# Recognizing Acylphosphatase with a Nanobody

The site considered here, on acylphosphatase from Lactobacillus johnsonii, poses a mixed chemical problem. A helix exposes tryptophan and methionine among polar side chains, and the neighboring loops expose peptide backbone. A binder has to cover nonpolar surface while compensating any polar groups that it takes out of water.

Target sequence: MKTVTMRVTGLVQGVGFRWTTQMIAQELGITGTVKNNPDGSVSIVAQGDELPLEHFIKKIKASPSVAAHVDHVDLKIIPNTEKFTRFSVVY

Starting nanobody (VHH) sequence: QLQLVESGGGLVQAGGSMRLSCAASGSIINYVMGWHRQAPGKQRELVAAIFGRYTLYDDSVKGRFTISRDNTKNTVYLQMNSLKVEDTAVYYCARIDTGRGGDIIYWGQGTQVTVSS

Backbone model:
């Protein structure tokens, strides 16, 4: 089990990106959070097994909703200090 | 103005099945569509949502309920199988207009689903 953070830039707010991210996370068994940032980027915390987590990251990088366009993902692996039981939108 | 009209609710025995429909007066293609429910004395809660090819389900209904849509009819469906008494609620269709700060949710009037033992 690994935990990553992703700071996603591009056309990613107001386009269903948080909903799509949550839907993909549930499909792959990924837990964590997604949040819009004031600067127009989106922050994701994603926790899961290595292979499902790789698939999640790939899907986010590929612009997961019809209207969204992901320009860059700043990805970091972080310690498993918090255990998430679901994937939630936070504010 | 957008109108959402739910139908298909009623009385059903536990273990039974029911299909809800939600007809929208406008296009649903580029919106998150959802079913929510409100049981007596409880808050309205998300049951299922659909956006593009992706779906989301509350843990209590996974494997029993299926959300689907027909974009040519502007209609969203909720197929409910293996119904339990705790599924008894008013079920609301929603169109969720996503925004930068928050969502704007347009609700239907609701349809009662009652599951008897």
């Amino acid at each position: 089990m690994k935990t990553v953070t992703m700071r996603v830039t591009g056309l990613v707010q107001g386009v269903g990106f948080r909903w799509t991210t949550q839907m993909i996370a549930q499909e792959l068994g990924i837990t964590g959070t997604v949040k819009n940032n004031p600067d127009g980027s989106v922050s994701i915390v994603a926790q899961g097994d290595e292979l499902p987590l790789e698939h999640f990251i790939k899907k986010i990088k590929a612009s997961p909703s019809v209207a969204a366009h992901v320009d860059h993902v700043d990805l970091k692996i972080i310690p498993n200090t918090e255990k998430f039981t679901r994937f939630s939108v936070v504010y | 103005q957008l109108q959402l009209v739910e139908s298909g609710g009623g009385l059903v025995q536990a273990g039974g099945s029911m299909r809800l429909s939600c007809a929208a007066s406008g296009s649903i293609i580029n919106y998150v569509m959802g079913w929510h429910r409100q049981a007596p004395g409880k808050q309205r809660e998300l049951v299922a949502a659909i956006f593009g090819r992706y779906t989301l389900y509350d843990d209590s209904v996974k494997g029993r309920f299926t959300i689907s849509r027909d974009n040519t009819k502007n209609t969203v469906y909720l197929q409910m199988n293996s119904l339990k008494v705790e599924d008894t609620a008013v079920y609301y269709c929603a169109r969720i207009d996503t925004g930068r700060g928050g969502d704007i949710i347009y609700w239907g009037q609701g349809t009662q689903v009652t599951v008897s033992s």

All structures and outcomes here are computed rather than measured. Residues are numbered sequentially along each chain, without an antibody numbering scheme.

At the start, binder residues V32, L46, A49, L56 and I96 surround target W19, while F51, Y54 and L56 cover target M23. Each round makes one mutation in the reference, the best design so far, which is initially the starting nanobody.

## Round 1: Y54T

Binder Y54, in CDR2, lies against T20, M23 and I24 of the target helix. With threonine in its place, predicted binding is far weaker, and tyrosine stays. The mutant cannot be placed reliably on the target, so its contacts are unknown. Threonine is probably too short to cover what the ring covers.

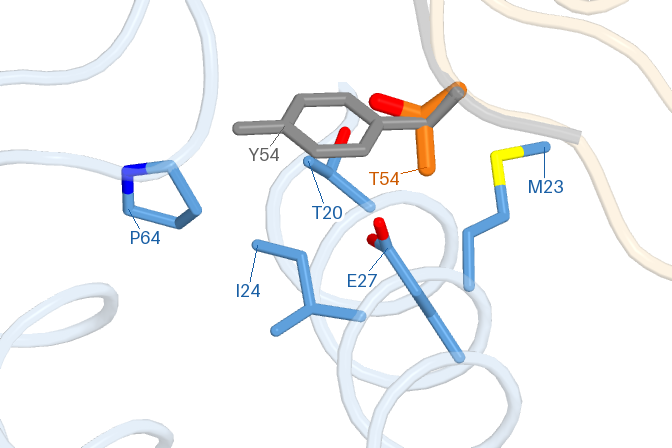
Binder mutation Y54T, with the old side chain gray, the new one orange, and target T20, M23, I24, E27 and P64 blue. Throughout, dashed lines are the polar contacts of just the one model drawn; the text goes by what most predictions agree on, which may be fewer bonds.

## Round 2: F51S

Serine replaces F51, a CDR2 residue resting on target G16 and M23. Predicted affinity falls steeply, and the mutation is dropped. No dependable bound arrangement emerges. Glycine leaves the target backbone open to close approach, and a small polar side chain likely leaves that space unfilled.

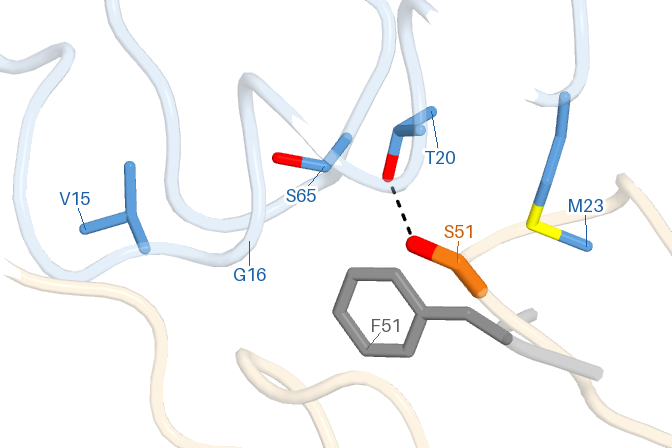
Binder mutation F51S beside target V15, G16, T20, M23 and S65.

## Round 3: I105Y

In CDR3, I105 makes no lasting contact with the target. Changing it to tyrosine is predicted to boost binding, and I105Y enters the reference. The new ring only grazes target W19, too little to explain the gain fully. It may help shelter the indole or support the shape of CDR3.

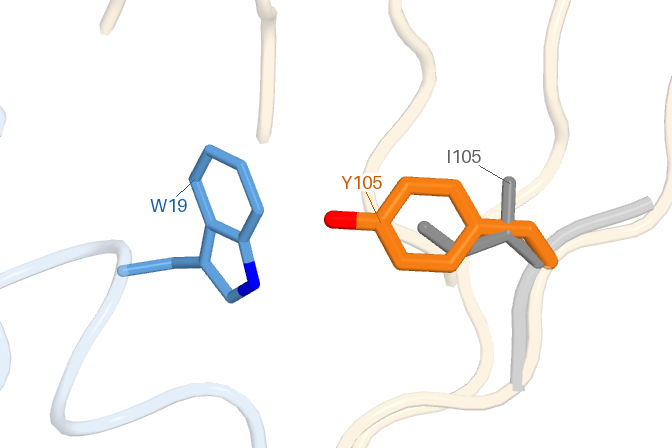
Binder mutation I105Y with target W19.

## Round 4: G99T

G99 of CDR3, whose backbone hydrogen-bonds to target R18, becomes threonine. Predicted affinity rises, and G99T is carried forward with I105Y. The original bond persists, and the backbone of binder G101 now also bonds to R18. Threonine allows fewer backbone conformations than glycine, so it may hold the loop in a shape that suits the arginine.

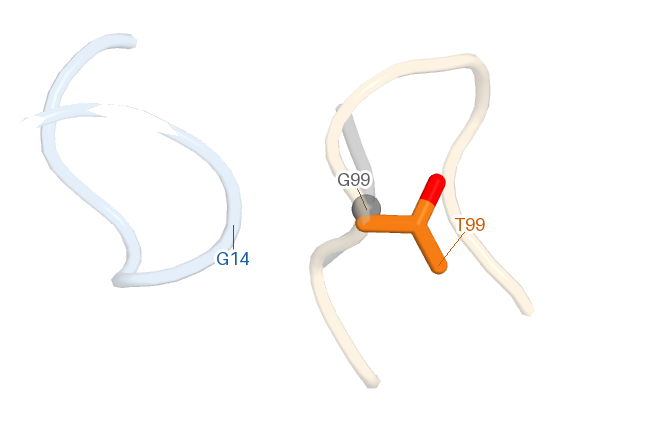
Binder mutation G99T near target G14.

## Round 5: T98F

In the reference, CDR3 residue T98 touches target G16 and hydrogen-bonds to the backbone of G14 and G16. Phenylalanine here leaves predicted binding about the same and is not adopted.

The ring gives up those bonds but lies against target G14, V15, G16 and W19. Elsewhere, binder Y54 gains a bond to the target P64 backbone, and binder A49 loses touch with W19. Broader packing appears to offset the losses.

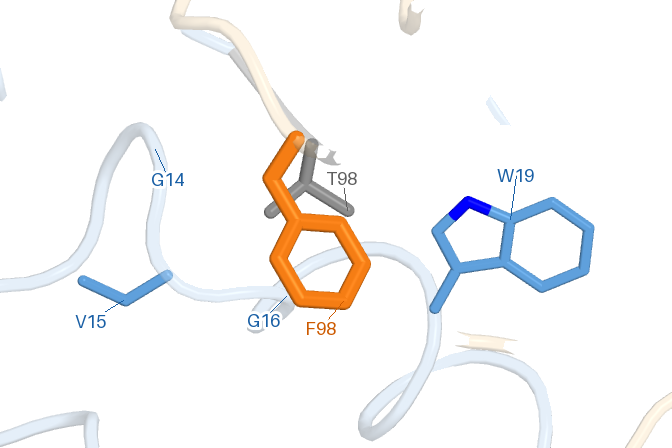
Binder mutation T98F among target G14, V15, G16 and W19.

## Round 6: R100K

Lysine replaces R100, a CDR3 residue that leans on target Q13 and bonds through its backbone to target N36. Predicted affinity is essentially unchanged, so arginine remains. Lysine makes the same contacts, plausibly because it also has a long aliphatic stem and the backbone bond needs no guanidinium group.

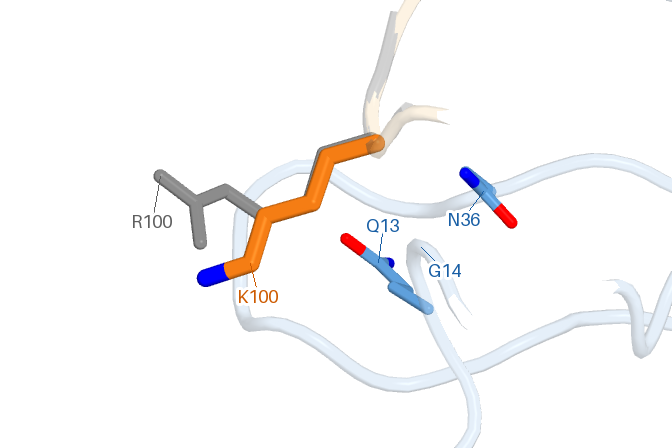
Binder mutation R100K with target Q13, G14 and N36.

## Round 7: F51L

Binder F51, now touching target V15, G16 and M23, becomes leucine. Predicted binding holds roughly level, and the reference keeps phenylalanine. Leucine still meets G16 and M23, exchanging V15 for T20. Together with the serine result, this suggests that the position needs hydrophobic bulk, which need not be aromatic.

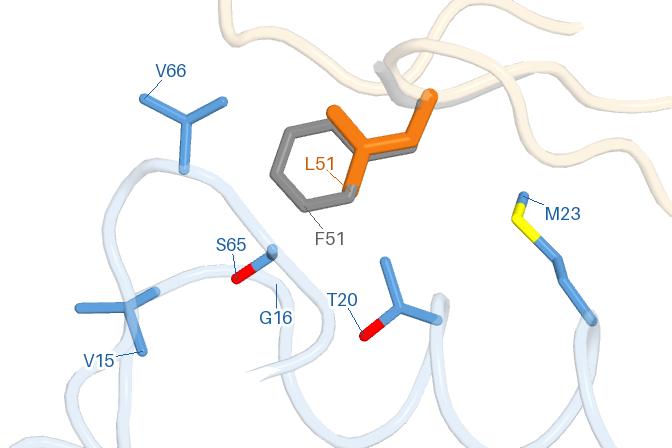
Binder mutation F51L beside target V15, G16, T20, M23, S65 and V66.

## Round 8: G52E

Glutamate replaces G52, a CDR2 residue with no consistent partner on the target. Predicted binding is stronger, and G52E joins I105Y and G99T in the reference.

E52 lies along target S65 and V66 and hydrogen-bonds to the backbone of V66 and A67. Binder Y54 also gains packing against target P64 and a bond to its backbone. A carboxylate is a good acceptor for exposed backbone NH groups, so glutamate probably anchors CDR2 to this loop.

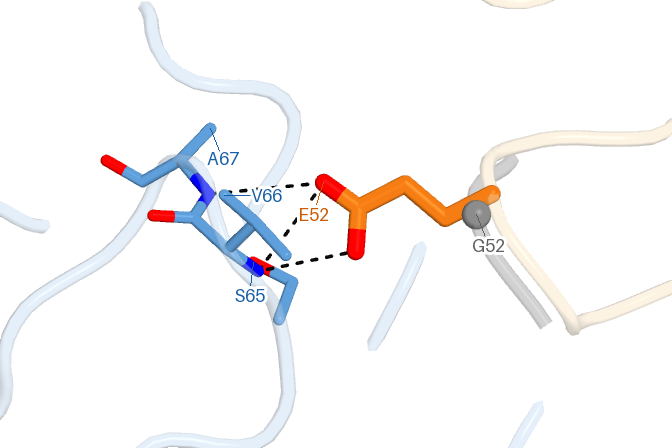
Binder mutation G52E with target S65, V66 and A67.

## Round 9: E52D

Aspartate shortens binder E52, which engages target S65, V66 and A67, by one methylene. The change is predicted to diminish binding, and glutamate is retained. D52 merely brushes target P64, S65 and V66, without the backbone bonds. Since the charge is the same, insufficient reach is the likely cause.

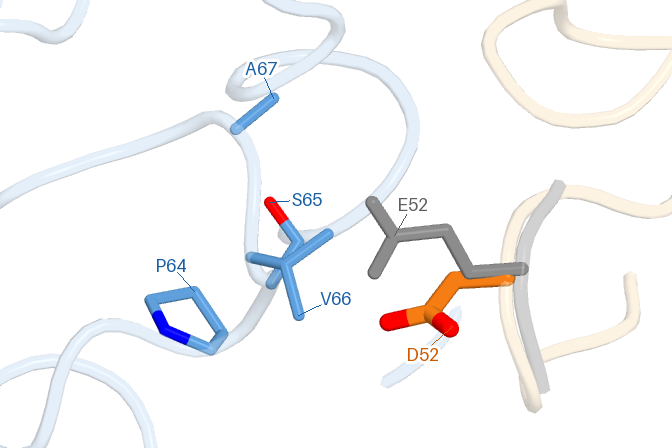
Binder mutation E52D near target P64, S65, V66 and A67.

## Round 10: E52N

The same glutamate, bonded to the backbone of target V66 and A67, next becomes asparagine. Predicted affinity falls, leaving the reference as it is. N52 keeps only a glancing contact with target S65, and binder Y54 no longer rests against P64. An amide can form hydrogen bonds, but this one seems too short to reach the partners.

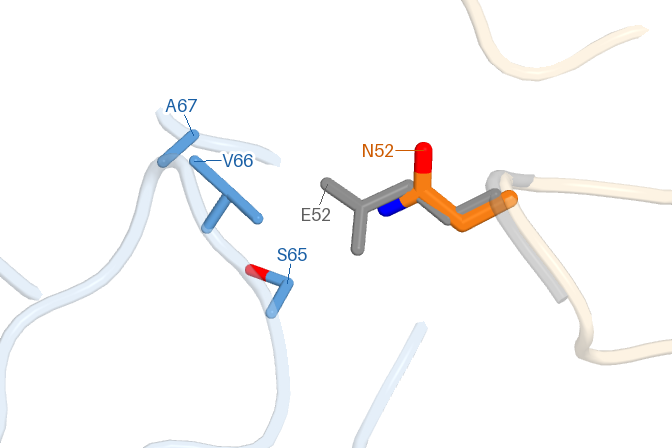
Binder mutation E52N beside target S65, V66 and A67.

## Round 11: I96K

I96 of CDR3 presses against target W19. With lysine substituted, predicted binding is much weaker, and isoleucine stays. The modelled complex is too uncertain for contacts to be read. A likely difficulty is that lysine removes branched hydrocarbon from the tryptophan and brings a charge into nonpolar surroundings.

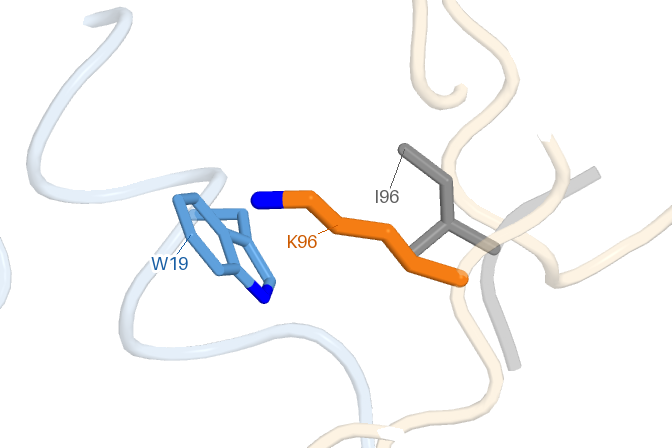
Binder mutation I96K with target W19.

## Round 12: A49W

Tryptophan replaces A49, a CDR2 residue whose methyl group meets target W19. Predicted affinity falls sharply, and the mutation is set aside.

W49 contacts target W19 and M23, and binder D103 gains a salt bridge to target R18 and a hydrogen bond to Y91. However, binder L46 and L56 lose W19, and T98 loses its bond to target G16. The large ring probably wedges apart a close fit, at a cost the added contacts cannot repay.

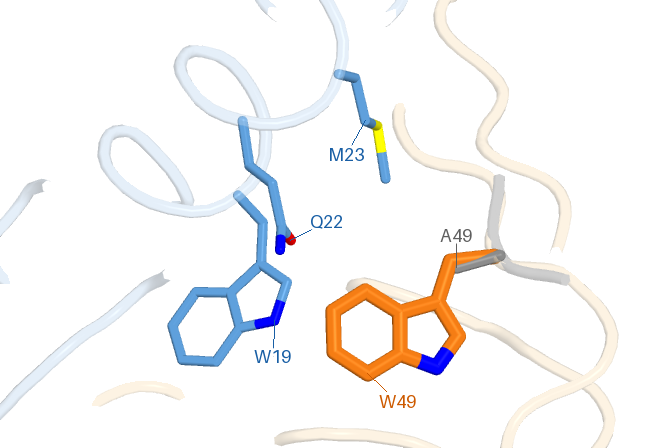
Binder mutation A49W among target W19, Q22 and M23.

## Round 13: Y54V

Binder Y54 now spans target T20, M23, I24 and P64 and bonds to the P64 backbone. Valine here is predicted to diminish binding greatly, so tyrosine is kept. V54 reaches only T20 and M23. Like the similarly shaped threonine, it apparently cannot bridge helix and loop, and being hydrophobic does not make up for that.

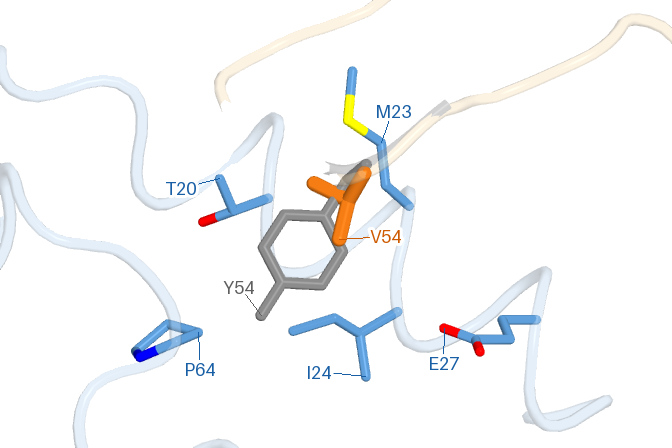
Binder mutation Y54V with target T20, M23, I24, E27 and P64.

## Round 14: R100K

Lysine again replaces binder R100, this time in a reference containing E52, where the arginine still contacts target Q13 and N36. Predicted affinity scarcely moves, and R100 stays. Both contacts survive, and binder D103 gains a salt bridge with target R18. That pairing brings no evident benefit, perhaps because water competes for the charges.

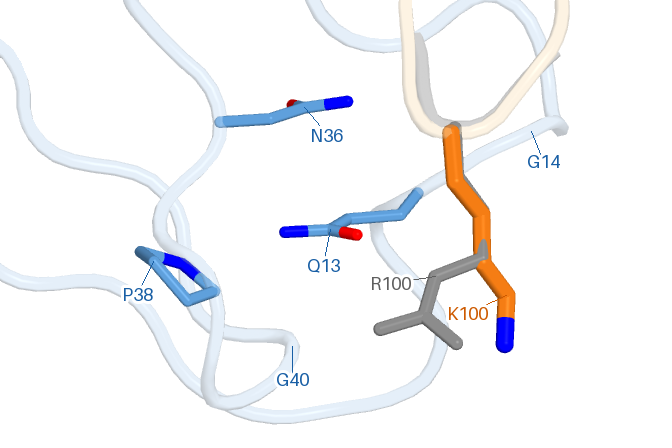
Binder mutation R100K near target Q13, G14, N36, P38 and G40.

## Round 15: T98H

Histidine takes the place of binder T98, which bonds to the backbone of target G14 and G16. Predicted binding is weaker, and threonine remains.

H98 touches target V15 and G16 and keeps the G16 bond but loses the bond to G14, while the binder R100 backbone gains one to target R18. Phenylalanine also loses the G14 bond, yet packs against G14 and W19. Histidine may fare worse because it lacks that compensation.

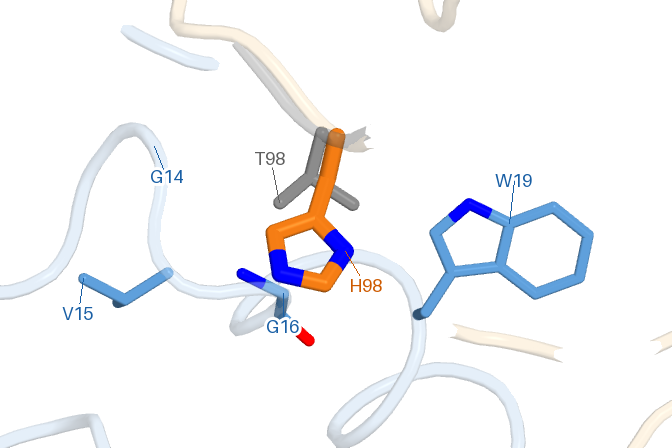
Binder mutation T98H beside target G14, V15, G16 and W19.

## Round 16: V32M

V32, the CDR1 contact with target W19, becomes methionine. This is predicted to diminish binding severely and is not carried forward. M32 still meets W19, but binder A49 no longer does, and the bonds from binder E52 to target A67 and from binder T98 to target G14 disappear. The longer side chain seems to shift how the whole nanobody sits.

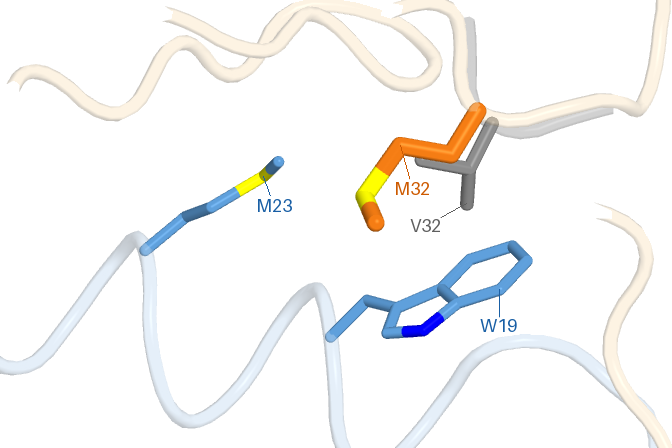
Binder mutation V32M with target W19 and M23.

## Round 17: E52S

Serine replaces binder E52, the partner of the target loop from S65 to A67. Predicted affinity falls, and the reference retains glutamate. S52 makes no persistent target contact. As with aspartate and asparagine, a polar group appears to be of little use on too short a stem.

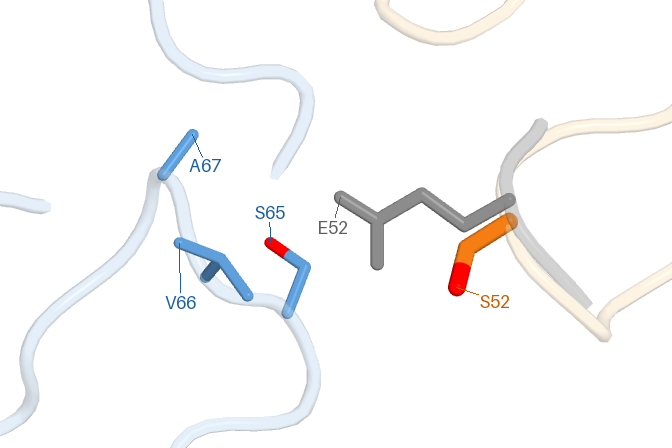
Binder mutation E52S near target S65, V66 and A67.

## Round 18: Y105Q

Binder Y105, in light contact with target W19, becomes glutamine. The result is weaker predicted binding, so tyrosine stays. Q105 has no stable contact with the target. Both glutamine and isoleucine trail tyrosine, which suggests a role for the aromatic ring, though the sparse contacts leave the mechanism open.

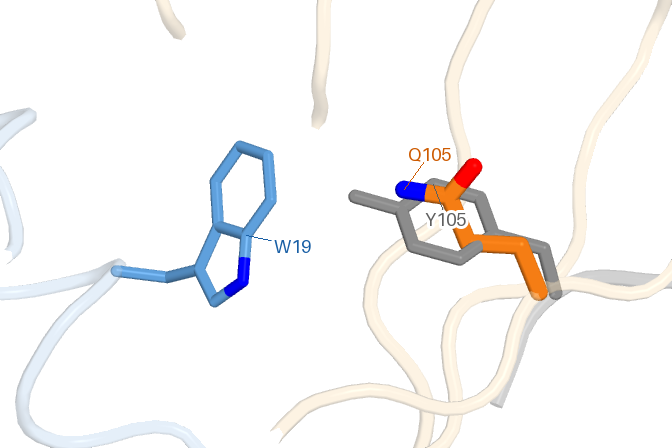
Binder mutation Y105Q with target W19.

## The design with G52E, G99T and I105Y

The best design of the series carries G52E, G99T and I105Y. Its predicted binding is far stronger than that of the starting nanobody, and its interface is modelled with confidence.

Final sequence: QLQLVESGGGLVQAGGSMRLSCAASGSIINYVMGWHRQAPGKQRELVAAIFERYTLYDDSVKGRFTISRDNTKNTVYLQMNSLKVEDTAVYYCARIDTTRGGDIYYWGQGTQVTVSS

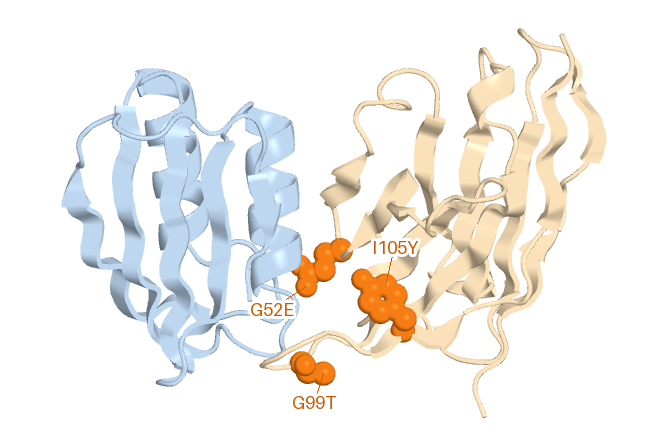
The whole final complex, with the target pale blue, the binder pale orange, and the side chains from G52E, G99T and I105Y as orange spheres.

## What this target wants from a binder

The predictions favor a closely fitted nonpolar enclosure for target W19, built from binder V32, L46, A49, L56 and I96, with tyrosine nearby at 105. Extra bulk at 32 or 49 and a positive charge at 96 are the changes to avoid. A larger residue can keep its own contact while disrupting others.

Around target M23, the predictions favor a substantial hydrophobic side chain at binder position 51, either phenylalanine or leucine, and tyrosine at 54 to reach from the helix to target P64. Small replacements are costly at both. At binder position 52, glutamate reaches the backbone of target V66 and A67, which the shorter polar residues do not bond to.

In CDR3, threonine is favored over glycine at 99, probably for the backbone shape it presents to target R18. Position 98 accepts hydrogen bonding by threonine or broad packing by phenylalanine, with histidine less suitable, and position 100 takes arginine or lysine about equally well.